A largely helical site on human small ribosomal subunit protein uS9 poses a mixed chemical problem. Leucines and tyrosines lie among acidic and basic side chains, so an antibody must cover nonpolar surface while leaving the neighbouring charges either paired or solvated. All structures and affinity changes described here are computed, and experiments might show otherwise.

Target sequence: PSKGPLQSVQVFGRKKTATAVAHCKRGNGLIKVNGRPLEMIEPRTLQYKLLEPVLLLGKERFAGVDIRVRVKGGGHVAQIYAIRQSISKALVAYYQKYVDEASKKEIKDILIQYDRTLLVADPRRCESKKFGGPGARARYQKSYR

Starting antibody Fv: VH: QVQLQESGPGLVKPSETLSLTCTVSGFSVSTSFVHWVRQAPGKGLEWLGVILSGGITRYNTPFTSRLTISVDTSKNQFSLKLSSVTAADTAVYYCARNEGLFILHWGQGTLVTVSS VL: EIVLTQSPDFQSVTPKEKVTITCRASQSVSSFLHWYQQKPDQSPKLLIKHASELLSGIPSRFSGSGSGTDFTLTINSLEAEDAATYYCQQTYSYPWTFGQGTKLEIK

Structure prediction before any mutation:
Amino acid sequence: PSKGPLQSVQVFGRKKTATAVAHCKRGNGLIKVNGRPLEMIEPRTLQYKLLEPVLLLGKERFAGVDIRVRVKGGGHVAQIYAIRQSISKALVAYYQKYVDEASKKEIKDILIQYDRTLLVADPRRCESKKFGGPGARARYQKSYR
Amino acid sequence: QVQLQESGPGLVKPSETLSLTCTVSGFSVSTSFVHWVRQAPGKGLEWLGVILSGGITRYNTPFTSRLTISVDTSKNQFSLKLSSVTAADTAVYYCARNEGLFILHWGQGTLVTVSS
Amino acid sequence: EIVLTQSPDFQSVTPKEKVTITCRASQSVSSFLHWYQQKPDQSPKLLIKHASELLSGIPSRFSGSGSGTDFTLTINSLEAEDAATYYCQQTYSYPWTFGQGTKLEIK
């Protein structure tokens, strides 16, 4: 490694009660979720959501890292969203810490322009308490395109 | 069963716009990414671009000014438009669907000839 | 953009012989290199994904190897039905690119 032992970051993705923890380290482009390759995560009808960060940025941007995700809680849909967020946040955090600010900004801007929920968590809704009024729309609409 | 089928006019005049439709079954256009690939007669395969969910596209560099790939979710169809065509755009055009990071399902292809 | 160069461009081969086709990438594509078969007037058909993973339903005489920049498709005992054009493709970096093709004929 060019900068001591092993370059790594750890980040979290969340959706409702699902939590995904991504450990991203210098590597060769591996992405696994709970020990399984990304393309084997069920349900298959939501596989495209997991692939969005990779297809949007190109596999090349992920080639220098290994990302291992552990996800728990919530249902299958919520887990998919938590996983995709954790992968996206992991790449941005790794670039910020170990690459350069220009490359990180480029990646972040592409991801946010496509779908803000790749980087920004939705408000939790596990409780029934709501803070309504005009601001409730802002809580559910987080894109500034 | 996943199927893709290209359709459109087989003959297009130079300088006009080539317009093709990809009709799909066995999957929803809103849950998949679709690629367009072409092949000039006797030549190799050339990747044109991909459309992702939400309508975001990536195009091969020579086509960025002339190519539009779009989706119509109400018709379960993808479309390709290539403007200002010349004889060099004569090719068989394929729509195709990836799984993971490889193309797995191909349409049968449709020949488009650019000629006066 | 990553250029894929196949070798040979054309090969005339006796049935039952071993055929080797190479694909060289202008820069590393890791294992994101795939092989397609295309018979005349047909759509391409995926044979091998990720350099070495044989698709279900493809005869075991087909195999792939390689990583990085140098990749090989092997047909261990050529059958007449294998006469076709073969393409490698990388999906590591946009734009996705194909090799120029290798045409196999039966002697």

Numbering is sequential along each chain rather than by an antibody scheme. Binder residues are marked VH or VL, and all others belong to the target. At the start, VH Thr31, VH Phe33 and VH Ser53 meet Tyr48, both chains surround Leu55, VH Ile56 covers Leu56 and Tyr114, and VL loops engage Lys59 and Glu60. Each variant is built on and compared with the current lead, initially this design.

VL Gln27His/Tyr94Asn is expected to reduce affinity slightly and is not retained. In CDR-L3, VL Asn94 preserves the hydrogen bond to the Leu55 backbone but lacks the ring that rested against Leu55 and Gly58. In CDR-L1, VL His27 gives up a marginal contact with Glu60. The lost packing may outweigh new hydrogen bonds from the VH backbone to Gln47 and Tyr48.

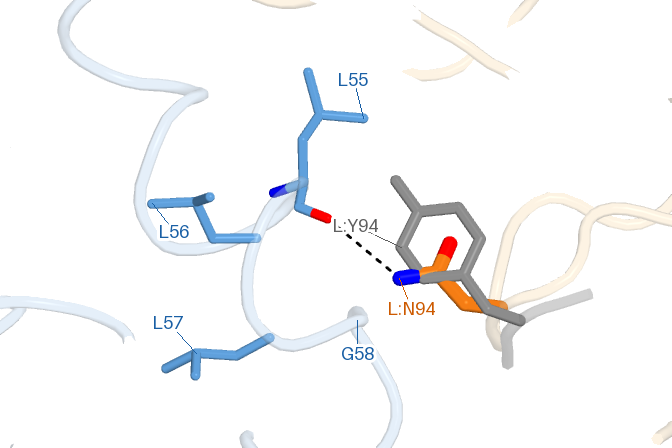
VL Tyr94Asn is shown beside target Leu55 to Gly58, with the old side chain gray, the new one orange and the target residues blue. The close-ups each come from a single predicted structure, whose polar contacts are dashed; a bond that most other predictions lack is treated as absent in the text.

VH Ile56Trp with VL Tyr92Phe is expected to enhance affinity greatly and becomes the current lead. In CDR-H2, VH Trp56 contacts Leu56 and Tyr114 as isoleucine did, but its broad indole probably buries more of them. In CDR-L3, VL Phe92 keeps the contacts with Glu60 and Ala63, while a backbone hydrogen bond with Lys59 gives way to packing. The pair gains even though VH Ser53 loses its hydrogen bonds to Glu52 and Tyr114, which suggests that nonpolar coverage matters more here.

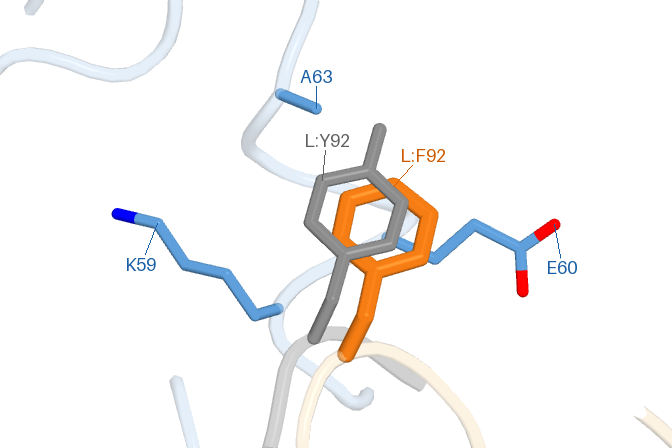
VL Tyr92Phe is shown with target Lys59, Glu60 and Ala63.

With VH Leu52Met/Gly100Tyr, a slight enhancement of affinity is expected, and both substitutions are carried forward. The flexible VH Met52 in CDR-H2 adds Glu52 and Leu55 to leucine's contacts with Leu56 and Tyr114. In CDR-H3, where glycine only grazed the target, VH Tyr100 lies against Leu38, Glu39 and Leu51 and hydrogen-bonds through its backbone to Gln47. VL Lys49 also gains a salt bridge with Glu39, although VH Ser53 leaves Tyr48.

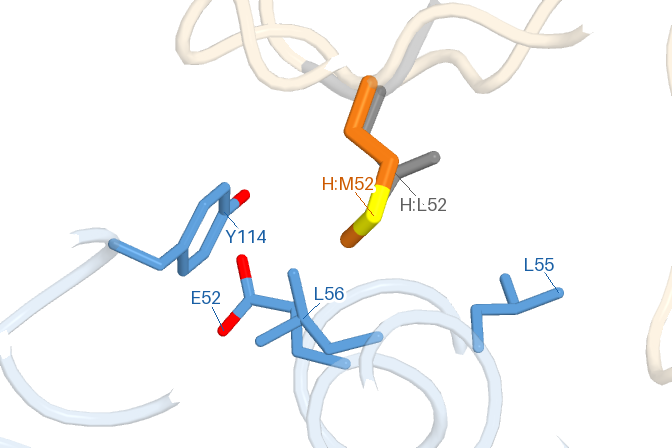
VH Leu52Met is shown among target Glu52, Leu55, Leu56 and Tyr114.

VH Met52Tyr with VL Lys49His is expected to leave affinity essentially unchanged, so the current lead stands. VH Tyr52 hydrogen-bonds to target Glu52 and reaches Tyr48, but no longer covers Leu55 or Leu56. In the framework, VL His49 forfeits the salt bridge with Glu39. These gains and losses may cancel.

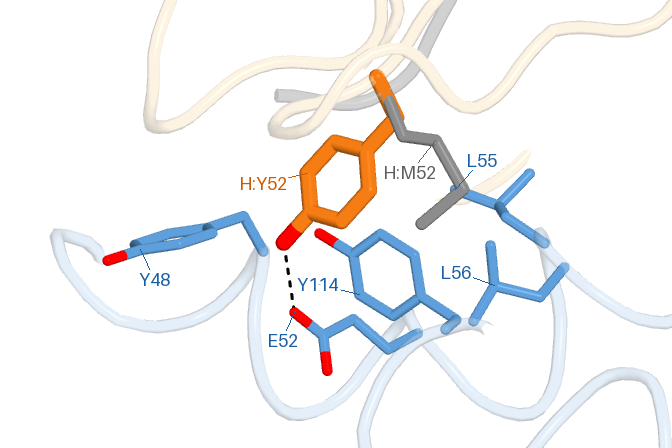
VH Met52Tyr is shown with target Tyr48, Glu52, Leu55, Leu56 and Tyr114.

For VH Leu104Asp with VL Phe32Glu, little change in affinity is expected, and neither is kept. In CDR-L1, VL Glu32 replaces ring packing on Lys59 with a salt bridge, while VH position 104 in CDR-H3 has no lasting target contact in either form. Any benefit from the charge pair may be offset as VH Leu101 loses Leu55 and VH Glu99 approaches the similarly charged Glu39.

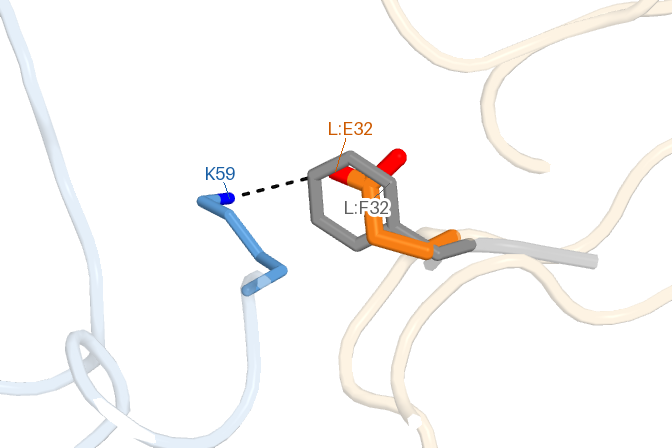
VL Phe32Glu is shown beside target Lys59.

VH Trp56Ile with VL Phe92Tyr is expected to reduce affinity greatly, and this reversal of the earlier pair is discarded. VH Ile56 touches Gln113 and Tyr114 but not Leu56, and VL Tyr92 loses Ala63. VH Phe33 also leaves Tyr48, and VH Met52 leaves Glu52 and Leu55. The result supports the value of the pair without separating its members.

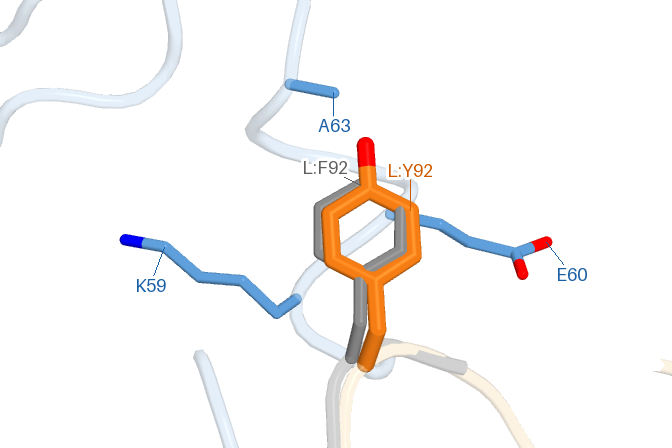
VL Phe92Tyr is shown with target Lys59, Glu60 and Ala63.

VH Thr31Asp with VL Phe32Tyr is expected to have no appreciable effect on affinity and is not adopted. VH Asp31 in CDR-H1 adds a hydrogen bond to Tyr48, VL Tyr32 adds one to Lys59, and both keep their packing. Such bonds may do little more than repay the cost of removing water from the polar groups.

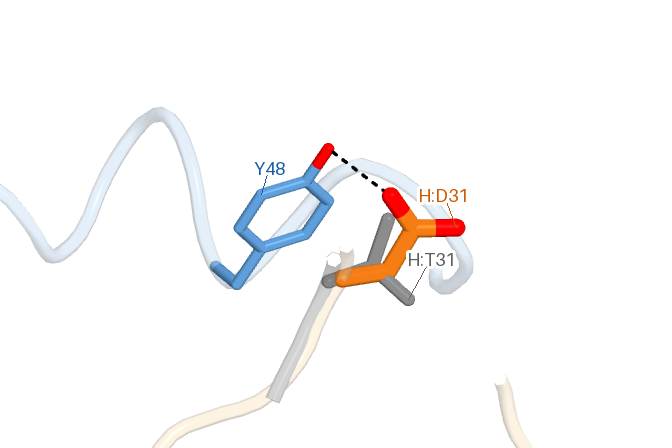
VH Thr31Asp is shown beside target Tyr48.

VL Phe92Lys/Trp96Val is expected to reduce affinity sharply and is dropped. In the current lead, these CDR-L3 rings cover Lys59, Glu60, Ala63 and Leu55. The variant cannot be placed reliably on the target, so its contacts offer no explanation. Removing both rings and introducing a positive charge near Lys59 are plausible causes.

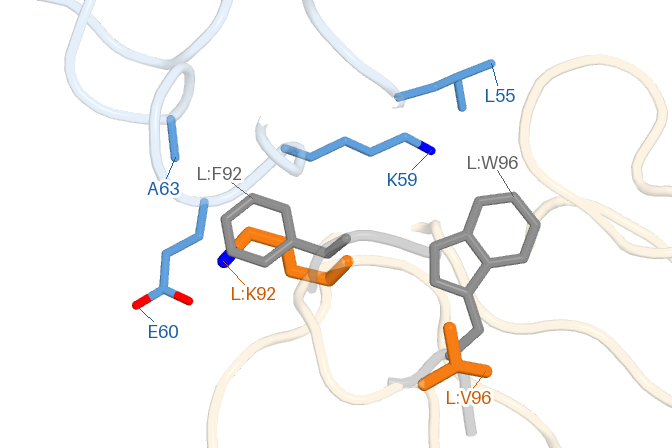
VL Phe92Lys/Trp96Val is shown with target Leu55, Lys59, Glu60 and Ala63.

Combining VH Thr31Asp with VL Phe32Tyr/Phe92Tyr is expected to reduce affinity, leaving the current lead in place. The first two substitutions again hydrogen-bond to Tyr48 and Lys59, and because they are neutral as a pair, the decline points to VL Phe92Tyr. VL Tyr92 retains its backbone hydrogen bonds but stops packing against Lys59. VH Met52 loses Glu52 and Tyr114, and the salt bridge from VL Lys49 to Glu39 breaks. The added hydroxyl may therefore alter how the whole Fv sits.

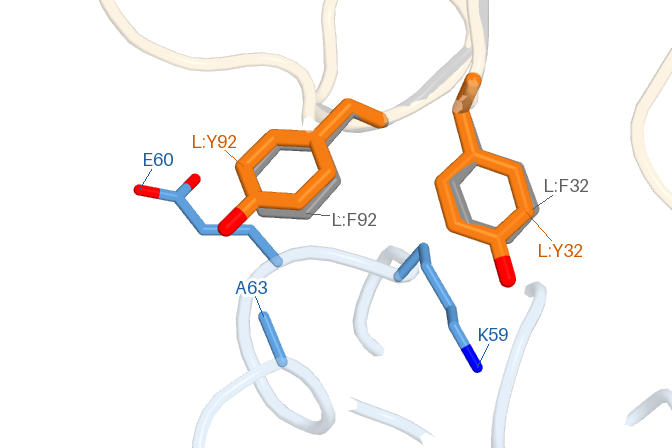
VL Phe32Tyr/Phe92Tyr is shown with target Lys59, Glu60 and Ala63, with the old binder overlaid on the new pose.

From VH Trp56Gly/Asn98Gln, a large reduction in affinity is expected, and the variant is set aside. VH Gly56 only brushes Tyr114, where the indole covered both it and Leu56. In CDR-H3, the longer VH Gln98 turns a marginal contact with Leu55 into packing. Loss of the indole is the likelier cause, though the substitutions are not tested separately.

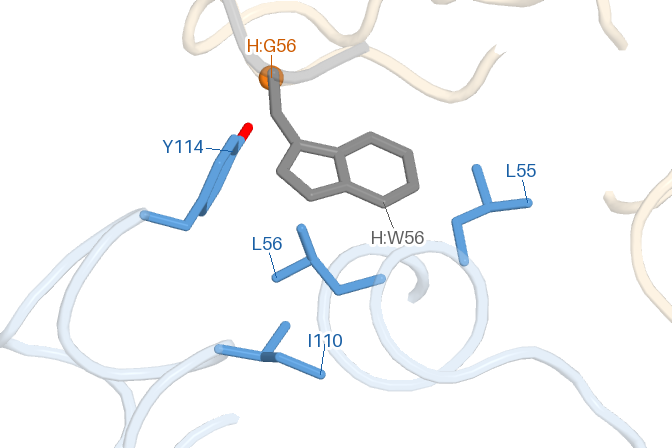
VH Trp56Gly is shown with target Leu55, Leu56, Ile110 and Tyr114.

VH Tyr100Asp with VL Phe32Tyr is expected to leave affinity about level and is not carried forward. VH Asp100 abandons the contacts with Leu38, Gln47 and Leu51 and puts a negative charge near Glu39, while VL Tyr32 hydrogen-bonds to Lys59. The contacts do not readily explain so mild a result, although new interactions of VH Phe33 and VH Ser53 with Glu52 may compensate.

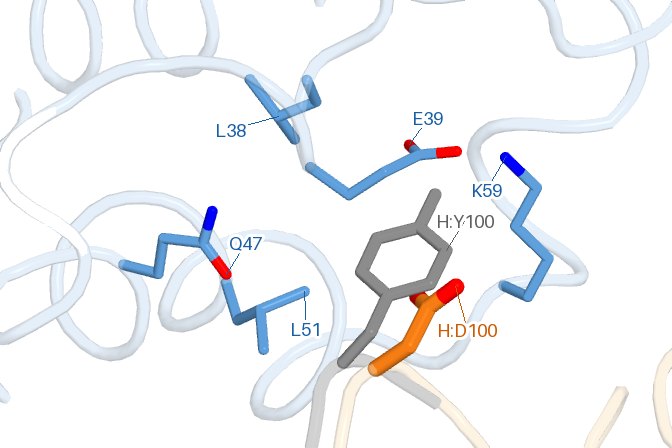
VH Tyr100Asp is shown with target Leu38, Glu39, Gln47, Leu51 and Lys59.

VH Asn98Gln/Phe102Tyr with VL Phe32Glu is expected to enhance affinity and becomes the current lead. VH Gln98 reaches Leu55, and VH Tyr102 in CDR-H3 hydrogen-bonds to Glu39, whereas phenylalanine had no stable contact. VL Glu32 forms a salt bridge with Lys59 while preserving packing against it, and VH Leu101 gains Leu51. Matching polar groups to the target's charges with little loss of packing probably explains the improvement, but no single substitution can be credited.

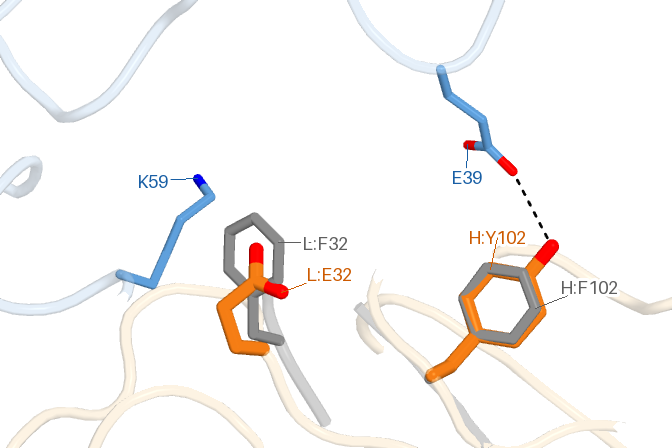
VL Phe32Glu and VH Phe102Tyr are shown with target Lys59 and Glu39.

VH Trp56Leu/Tyr100Ser is expected to reduce affinity greatly and is not retained. VH Leu56 contacts Gln113 and Tyr114 but misses Leu56, and VH Ser100 exchanges the tyrosine's contacts for a faint one with Leu55. The Fv shifts on the target, and new hydrogen bonds from VH Ser53 do not rescue it. Because aspartate at VH position 100 is tolerated in an earlier variant, the smaller side chain at VH position 56 is the stronger suspect.

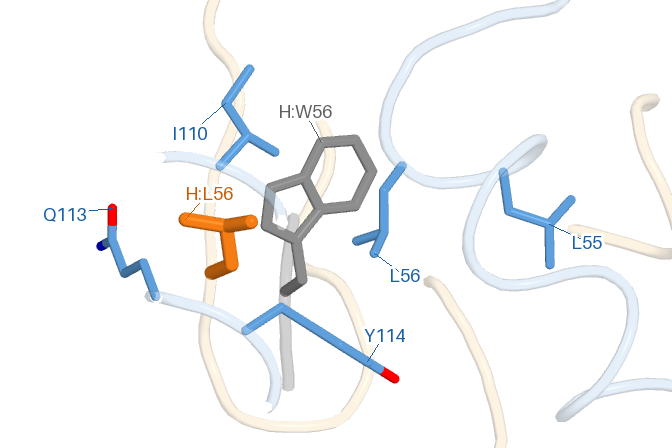
VH Trp56Leu is shown with target Leu55, Leu56, Ile110, Gln113 and Tyr114.

With VH Ser53Tyr/Leu101Pro, a steep reduction in affinity is expected, and the current lead is kept. Before substitution, VH Ser53 in CDR-H2 touches Tyr48, and VH Leu101 in CDR-H3 nestles among Leu51, Val54, Leu55 and Lys59. No dependable arrangement of the new complex emerges, so any explanation is tentative. Proline may remove that packing and distort the loop, and tyrosine may crowd the space occupied by serine.

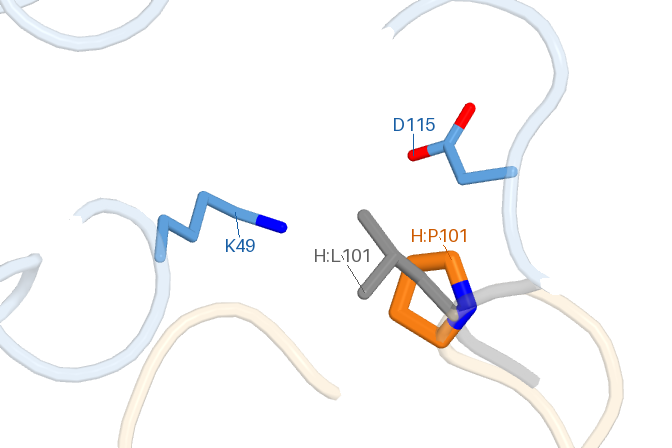
VH Leu101Pro is shown with target Lys49 and Asp115, with the old binder overlaid on the new pose.

VH Met52Leu/Tyr100Asp/Leu101Trp is expected to reduce affinity and is not adopted. VH Asp100 forms a salt bridge with Arg44 and hydrogen-bonds to Gln47, while VH Trp101 keeps leucine's partners, adds Leu38 and hydrogen-bonds to Glu39. However, VH Leu52 retains only Leu56, VH Gln98 leaves Leu55, VH Phe33 leaves Leu51, and VH Tyr102 loses its bond to Glu39. The new CDR-H3 contacts may come at the expense of better-fitting ones nearby.

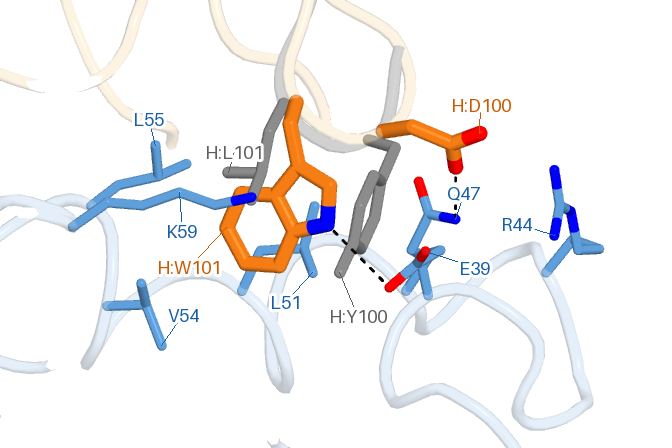
VH Tyr100Asp/Leu101Trp is shown with target Glu39, Arg44, Gln47, Leu51, Val54, Leu55 and Lys59.

The best design overall carries VH Leu52Met/Ile56Trp/Asn98Gln/Gly100Tyr/Phe102Tyr and VL Phe32Glu/Tyr92Phe. Together these substitutions are expected to enhance affinity greatly over the start, and the interface is predicted with confidence.

Final sequence: VH: QVQLQESGPGLVKPSETLSLTCTVSGFSVSTSFVHWVRQAPGKGLEWLGVIMSGGWTRYNTPFTSRLTISVDTSKNQFSLKLSSVTAADTAVYYCARQEYLYILHWGQGTLVTVSS VL: EIVLTQSPDFQSVTPKEKVTITCRASQSVSSELHWYQQKPDQSPKLLIKHASELLSGIPSRFSGSGSGTDFTLTINSLEAEDAATYYCQQTFSYPWTFGQGTKLEIK

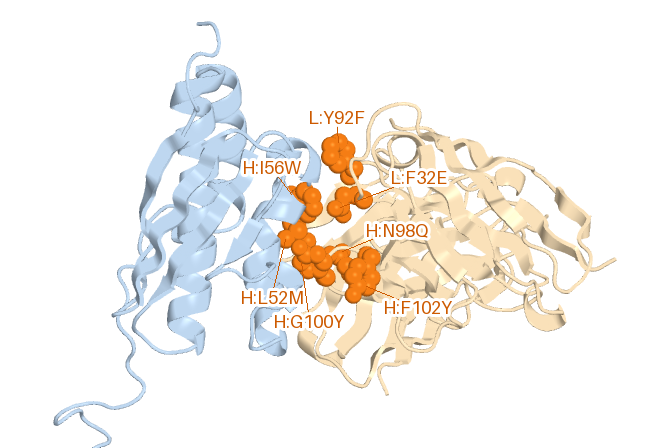
The final complex is shown with the target pale blue, the binder pale orange and the side chains that differ from the start as orange spheres.

The predictions favor broad nonpolar coverage of this site, most clearly by tryptophan at VH position 56 over Leu56 and Tyr114 and by phenylalanine at VL position 92 against Lys59, Glu60 and Ala63. Target Leu55 is enclosed by VH Phe33, VH Met52, VH Gln98, VH Leu101 and VL Trp96. Around this core, the favored design pairs Lys59 with VL Glu32, Glu39 with VH Tyr102 and VL Lys49, and Arg44 with VH Glu99. VH position 31 and VL position 32 appear more permissive, as does VH position 100 in some contexts.

The predictions disfavor smaller side chains at VH position 56, tyrosine at VL position 92, and the tested combinations that replace VL Trp96 or VH Leu101. Extra hydrogen bonds and salt bridges do not reliably raise predicted affinity, and they appear most useful when the surrounding packing stays intact.